Researcher: The target is a VapC family toxin from a type II toxin-antitoxin system: MNKKYILDTCIMLHIVRDSDVWKCVDLEFKPFTDPNEAFLAFVSVGEVLSLAKQLRWKEKKIRRLEEAINKLTILEMTRETISHYVEIDFYSQGKSEDQPLPPGMTARNMSKNDLWIAATAVEVNAEIITTDKDFSHLDKVFCKVHYVDIKNLPK

The starting antibody Fv, numbered sequentially along each chain, is: VH: EVQLVESGGGLVQPGGSLRLSCAASGFTDNLYYIHWVRQAPGKGLEWVASISGWSGLTSYADSVKGRFTISADTSKNTAYLQMNSLRAEDTAVYYCARRLLIKSYNSPEDDYWGQGTLVTVSS VL: DIQMTQSPSSLSASVGDRVTITCRASQSIGNNLAWYQQKPGKAPKLLIYSASNLQSGVPSRFSGSRSGTDFTLTISSLQPEDFATYYCQQFGSSGYAFTFGQGTKVEIK

The predicted pose of the binder on its target:
Amino acid sequence: MNKKYILDTCIMLHIVRDSDVWKCVDLEFKPFTDPNEAFLAFVSVGEVLSLAKQLRWKEKKIRRLEEAINKLTILEMTRETISHYVEIDFYSQGKSEDQPLPPGMTARNMSKNDLWIAATAVEVNAEIITTDKDFSHLDKVFCKVHYVDIKNLPK
Amino acid sequence: EVQLVESGGGLVQPGGSLRLSCAASGFTDNLYYIHWVRQAPGKGLEWVASISGWSGLTSYADSVKGRFTISADTSKNTAYLQMNSLRAEDTAVYYCARRLLIKSYNSPEDDYWGQGTLVTVSS
Amino acid sequence: DIQMTQSPSSLSASVGDRVTITCRASQSIGNNLAWYQQKPGKAPKLLIYSASNLQSGVPSRFSGSRSGTDFTLTISSLQPEDFATYYCQQFGSSGYAFTFGQGTKVEIK
């Protein structure tokens, strides 16, 4: 009934740019429309603000960024987040006997920020929306992952 | 400790101008909004204007657009409200207040207000 | 801008009564709503943030709740010091416009 989504940093950049990727995500998932709830991990806030500064974004992009931040529920890390981080990384590196990687998948060393995003998603029972395949091995194991293929956007 | 102090209120004739100041101290970052809220005698709170500490972008209530300008001087840690073409209905106590730009679910909101400064617009 | 419709405009109650004040937003604002208490001659004091979270130092008799665009402040057992005017304020998706409800004056009978 209520859908909970966590947006990765890449999706935030598409929101700011008002890209076709964002328009497709917005139409399909409606993350900012009640009763749905949109989350952002704290690490993604740092990444986006850093990029805004490095790229010297002007007023139009900054207004879009601040409007998007205002619509999001931002989650800081907790002790529970750490627990999920540990389990996800253990699984992702192929070391869990209780949760082996799916057949045909190889172990991976997820980036640290992607681990925090995934851990946050698991903590609040949110579905991940991402353009990054780095989350794909988590789908249906830790949480639902919605991979958005930027080369084949739905019509 | 975060403190906000308003100044610059007083008596002014209709059509006149006045500049309010909001002196800030104790800020550790720029991830906030400063906003002005006014309250006419015996009336409720009315949001007037906001400025982002991070971006410098502004917003205004319809009742003051084109007449009031909010600004900030980061070298003095002070926000300003320039009020032009003042009307009798602008008579109020003016508060400045701070809000978080980055509002996390698991952290309290800012509750920092100044003491208020009275603006009286009367012939 | 998002309009906040607050009711009632005033009420009278006795010490110990349960008091309920409501705000309705003109569009979805999620949980981006705060409740303030204001006593005469003073700046507003934050009671509730994020619709339902109690601010530090605020007595537990205050609570907030949300159902869609309807928000409620409840005082479970009114005390003499709760005589004040109460305001909701939204800070939701409308950018920087942080509009208030009209206010509710609570008078002790």

Modeller: All structures and binding outcomes here are predictions from modelled complexes, not measurements.

Researcher: What is the verdict on heavy-chain L57I+S104I+Y105H?

Modeller: Predicted to be beneficial, so this mutant becomes the current lead. Ile57 still rests against target Glu59, Ile62 and Arg63, and His105 keeps tyrosine's contacts, including a backbone hydrogen bond with target Ile74. Ile104 touches target Glu76 but loses serine's bond to it and the Ile74 contact. Heavy-chain Lys103 gains bonds to the target backbone at Asn70 and Ile74, while some other contacts lapse. No single swap can take the credit.

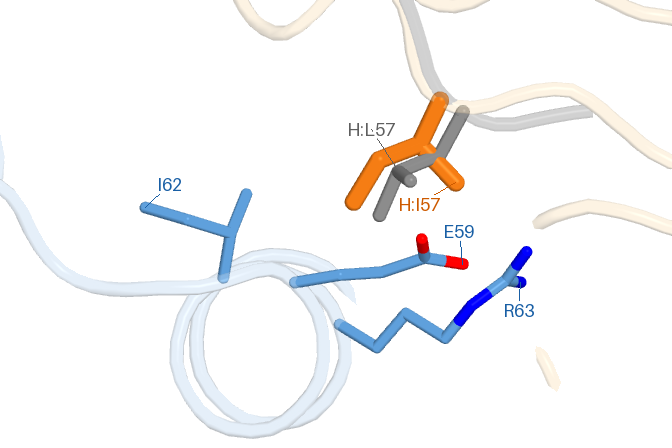
Heavy-chain L57I, with the old side chain gray, the new one orange, and target Glu59, Ile62 and Arg63 blue. Only one of the repeated predictions is pictured each time, with dashes for its possible hydrogen bonds; some don't hold up in repeat predictions, and the text doesn't count them.

Researcher: Does the antibody bind better with heavy-chain S55R+I102R and light-chain Y96W?

Modeller: No, predicted binding is far worse. In the current lead, Ser55 and Tyr96 hydrogen-bond to target Glu66, and Ile102 lies against target Ile69 and Ile74. A charge probably suits that hydrophobic patch poorly, but the mutant has no reliable pose to interpret.

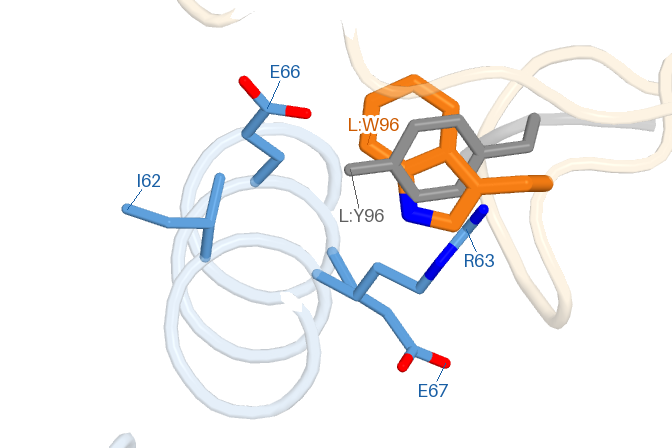
Light-chain Y96W beside target Ile62, Arg63, Glu66 and Glu67.

Researcher: Does light-chain G95Y enhance binding?

Modeller: No, it reduces predicted binding. Glycine only grazes target Asn70, whereas tyrosine reaches target Arg63 and Glu66. Light-chain Tyr96 already covers both, so another ring may crowd the site.

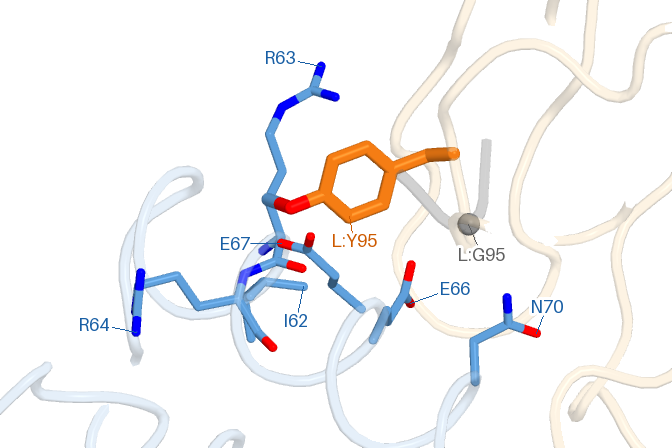
Light-chain G95Y near target Arg63, Glu66 and Asn70.

Researcher: And the verdict on light-chain Y96P?

Modeller: Neutral in the prediction, so the current lead stays. Proline gives up tyrosine's contacts with target Arg63 and Glu66, and two light-chain hydrogen bonds to target Asn70 disappear. Heavy-chain Tyr33 picks up bonds to Glu66 and Asn70, which may compensate.

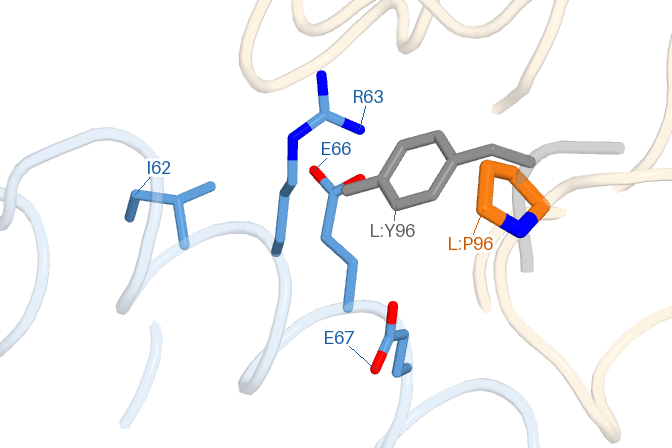
Light-chain Y96P with target Ile62, Arg63, Glu66 and Glu67.

Researcher: Is binding better with heavy-chain I57F?

Modeller: No, it is predicted to be worse. The ring keeps target Glu59 and Ile62 but trades Arg63 for Lys58. A compact aliphatic side chain seems to fit this stretch of helix better.

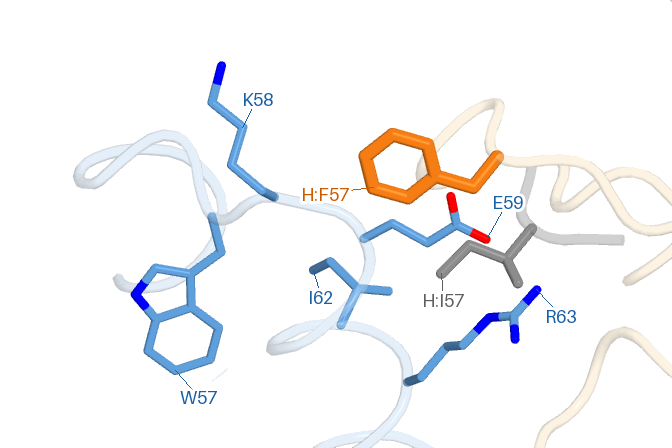
Heavy-chain I57F beside target Lys58, Glu59, Ile62 and Arg63.

Researcher: Does heavy-chain I57L+H105P with light-chain F91I enhance binding?

Modeller: No, modelled binding falls sharply. Leu57 loses target Arg63, and Ile91 loses the backbone bond to target Asn70. Pro105 retains target Thr73 but neither the Leu75 contact nor the backbone bond with Ile74. Proline has no amide hydrogen to donate, which plausibly spoils pairing with this target strand, although its effect is not isolated.

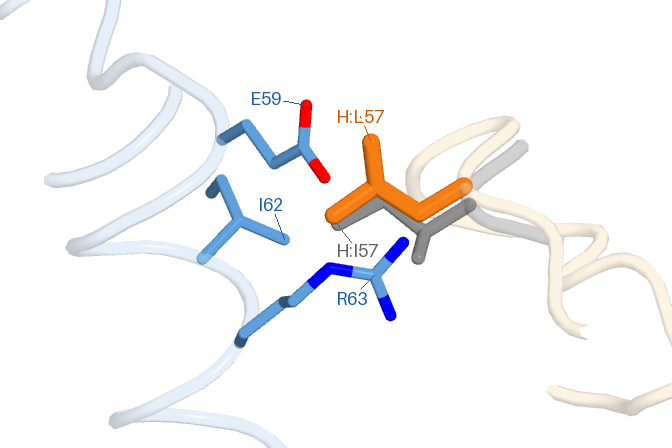
Heavy-chain I57L with target Glu59, Ile62 and Arg63.

Researcher: What is the verdict on heavy-chain I57T+L101I+I102K?

Modeller: Strongly detrimental by prediction, with no dependable pose. The original residues touch target Glu59, Ile62 and Arg63 from position 57, Glu66 from 101, and Ile69 and Ile74 from 102. Burying lysine against two isoleucines would be costly, but either companion swap could contribute.

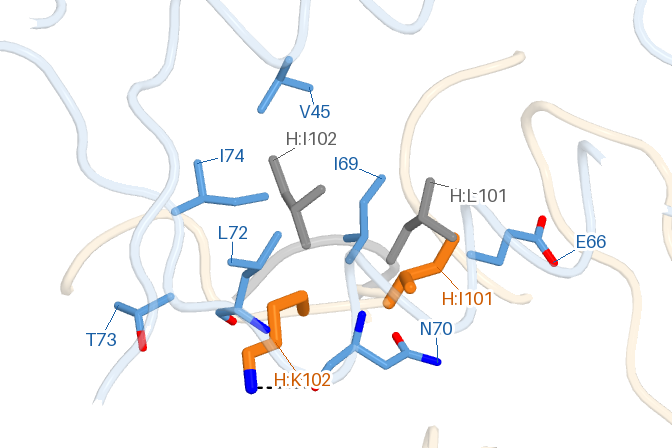
Heavy-chain L101I+I102K near target Val45, Glu66, Ile69 and Ile74.

Researcher: Does the antibody bind better with heavy-chain I102L?

Modeller: Yes, predicted binding is better, and this becomes the current lead. Leucine keeps target Ile74 and exchanges Ile69 for Val45, while heavy-chain Ile104 now also meets Ile74. The side chain is equally large and still hydrophobic, so moving its branch point probably improves the fit.

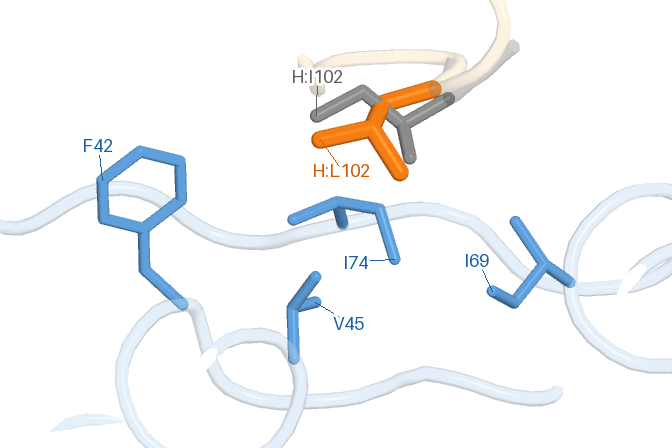
Heavy-chain I102L among target Phe42, Val45, Ile69 and Ile74.

Researcher: Does heavy-chain T58L enhance binding?

Modeller: No, computed binding is essentially unaltered, and threonine stays. Both residues bond to target Arg63 through their own backbone, which may explain the tolerance. Heavy-chain Ile104 slips off target Ile74 without evident cost.

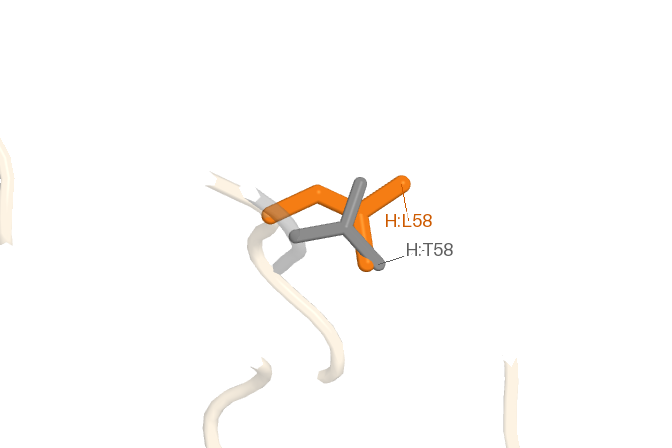
Heavy-chain T58L, with no target residue close enough to draw.

Researcher: The verdict on heavy-chain I104V?

Modeller: Neutral as modelled, so isoleucine remains. The shorter valine keeps target Glu76 but no longer reaches Ile74, suggesting that this particular contact adds little.

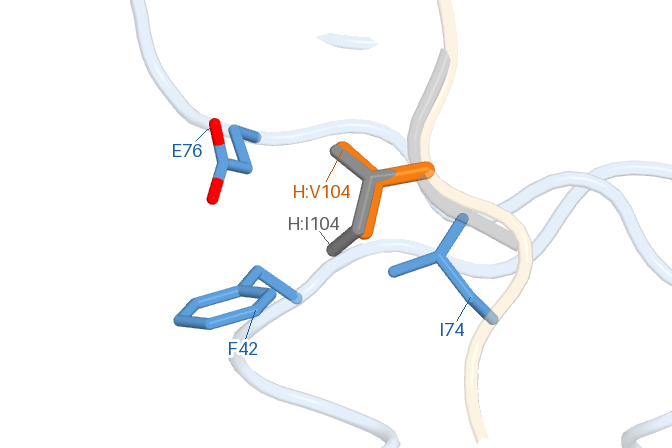
Heavy-chain I104V beside target Phe42, Ile74 and Glu76.

Researcher: Is binding better with heavy-chain S55H and light-chain N32T+Y96D?

Modeller: No, it is expected to be far worse. His55 preserves the bond to target Glu66, but heavy-chain Ser52 loses its own. Thr32 touches target Asn70 without asparagine's hydrogen bond, and Asp96 lets go of target Arg63 and Glu66. Since proline is tolerated at 96, losing the ring seems an insufficient explanation. Repulsion between aspartate and Glu66, or the accumulated losses, may outweigh the few contacts gained.

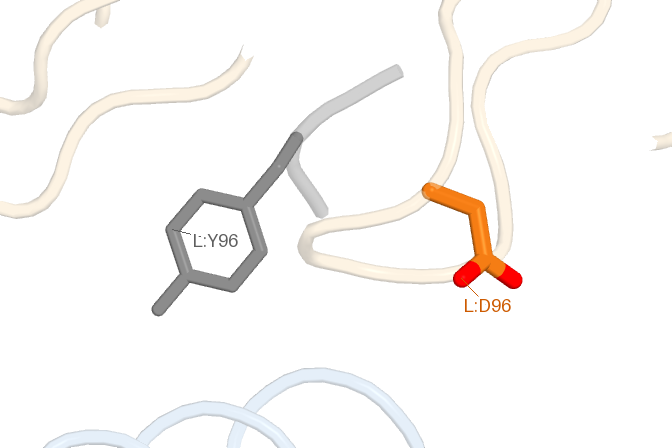
Light-chain Y96D, with the old binder laid onto the new pose and no target residue near enough to show.

Researcher: Does heavy-chain I57H+L101S with light-chain S94H enhance binding?

Modeller: No, it greatly reduces predicted binding. His57 holds only target Arg63, Ser101 gives up leucine's packing against target Glu66, and His94 makes no lasting contact where serine brushes target Glu67. Making two aliphatic residues polar probably weakens the grip on the helix, though their shares cannot be separated.

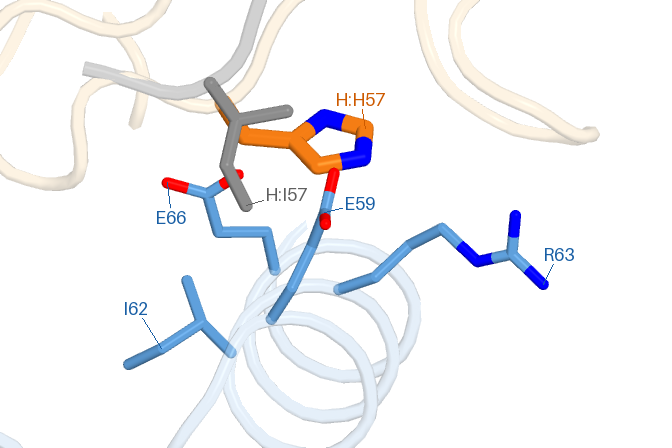
Heavy-chain I57H with target Glu59, Ile62, Arg63 and Glu66.

Researcher: What is the verdict on light-chain F91Q?

Modeller: Predicted to be neutral, and it is not carried forward. Phenylalanine's backbone bond to target Asn70 gives way to a glancing contact, so that bond appears dispensable.

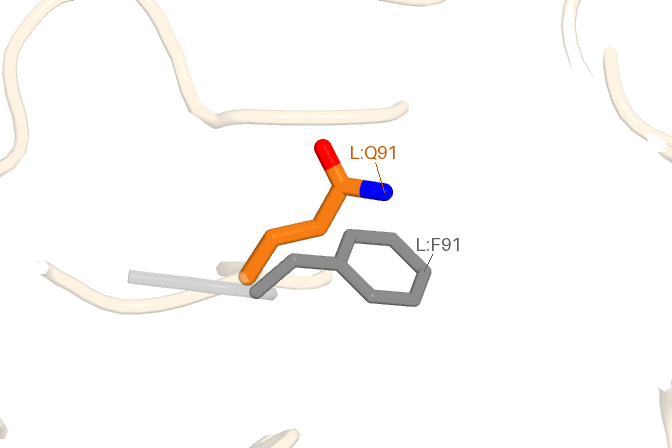
Light-chain F91Q, with no target residue within drawing range.

Researcher: Does the antibody bind better with heavy-chain L31I and light-chain F91L+Y96N?

Modeller: No, modelled binding is worse. Position 31 loses a faint contact with target Leu49, 91 its bond to target Asn70, and 96 its hold on target Arg63 and Glu66. Other swaps at 91 and 96 are tolerated singly, so the losses may add up, but the contacts identify no single cause.

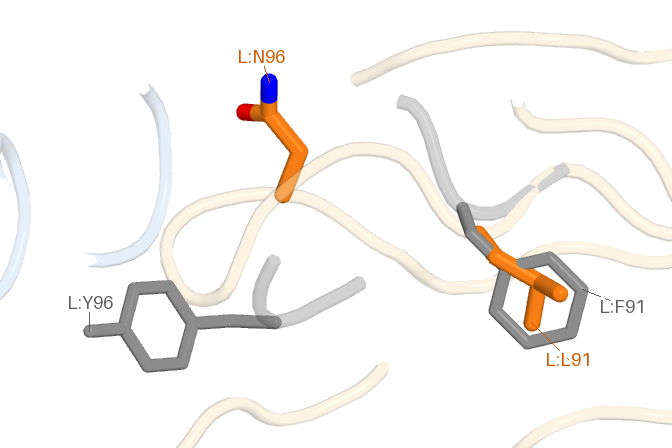
Light-chain F91L+Y96N, with the old binder overlaid on the new pose and no target residue close enough to draw.

Researcher: Does heavy-chain L101Y enhance binding?

Modeller: No, predicted binding is about the same, so leucine stays. Tyrosine keeps the contact with target Glu66, adds a hydrogen bond to it, and reaches target Leu49 and Ile69. However, heavy-chain Trp54 loses target Leu65, and target Asn70 loses two bonding partners while gaining one. Gains and losses may cancel.

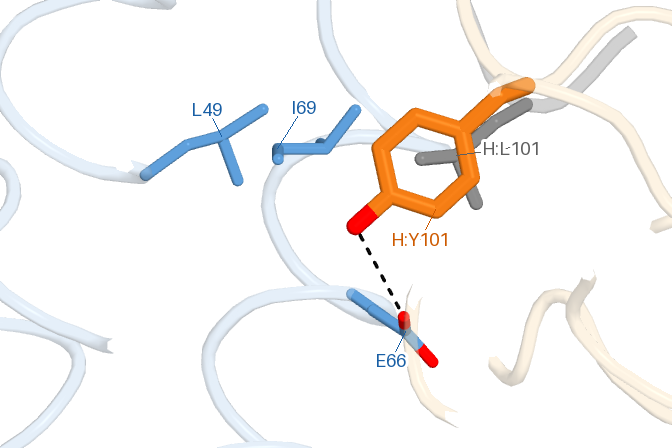
Heavy-chain L101Y beside target Leu49, Glu66 and Ile69.

Researcher: Which design is best overall?

Modeller: The one carrying heavy-chain L57I+I102L+S104I+Y105H, predicted to bind far better than the start: VH: EVQLVESGGGLVQPGGSLRLSCAASGFTDNLYYIHWVRQAPGKGLEWVASISGWSGITSYADSVKGRFTISADTSKNTAYLQMNSLRAEDTAVYYCARRLLLKIHNSPEDDYWGQGTLVTVSS VL: DIQMTQSPSSLSASVGDRVTITCRASQSIGNNLAWYQQKPGKAPKLLIYSASNLQSGVPSRFSGSRSGTDFTLTISSLQPEDFATYYCQQFGSSGYAFTFGQGTKVEIK

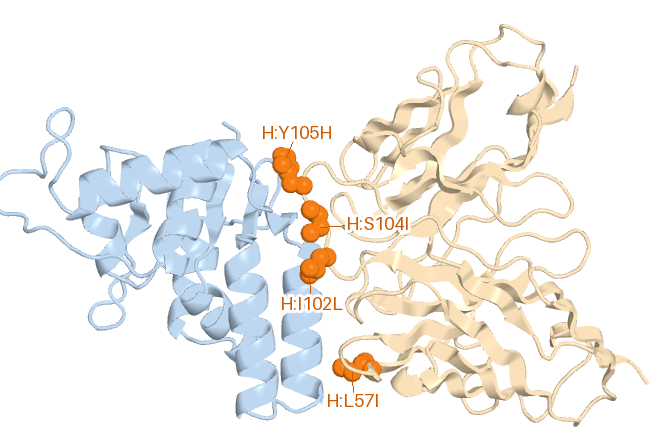
The final complex, with the target pale blue, the binder pale orange, and side chains that differ from the start as orange spheres.

Researcher: What does this target want from a binder?

Modeller: The predictions favor well-fitted aliphatic side chains: isoleucine at heavy-chain 57 against target Glu59, Ile62 and Arg63, and leucine at heavy-chain 102 against target Val45 and Ile74. Heavy-chain Lys103 and His105 pair their backbones with Ile74, with isoleucine or valine serving between them. Heavy-chain Ser52 and Ser55 and light-chain Tyr96 offer hydroxyls to target Glu66, and light-chain Asn32 bonds to target Asn70. Heavy-chain Trp54 covers target Leu49, Ala52, Ile62 and Leu65, and light-chain Arg66 forms a salt bridge with target Asp34, though no swap tests either.

The predictions disfavor phenylalanine at heavy-chain 57 and tyrosine at light-chain 95. More tentatively, since the evidence comes from combined swaps, they argue against polar residues at heavy-chain 57, serine at 101, positive charge at 102, proline at 105, and aspartate at light-chain 96. Extra contacts alone are no assurance of better predicted binding.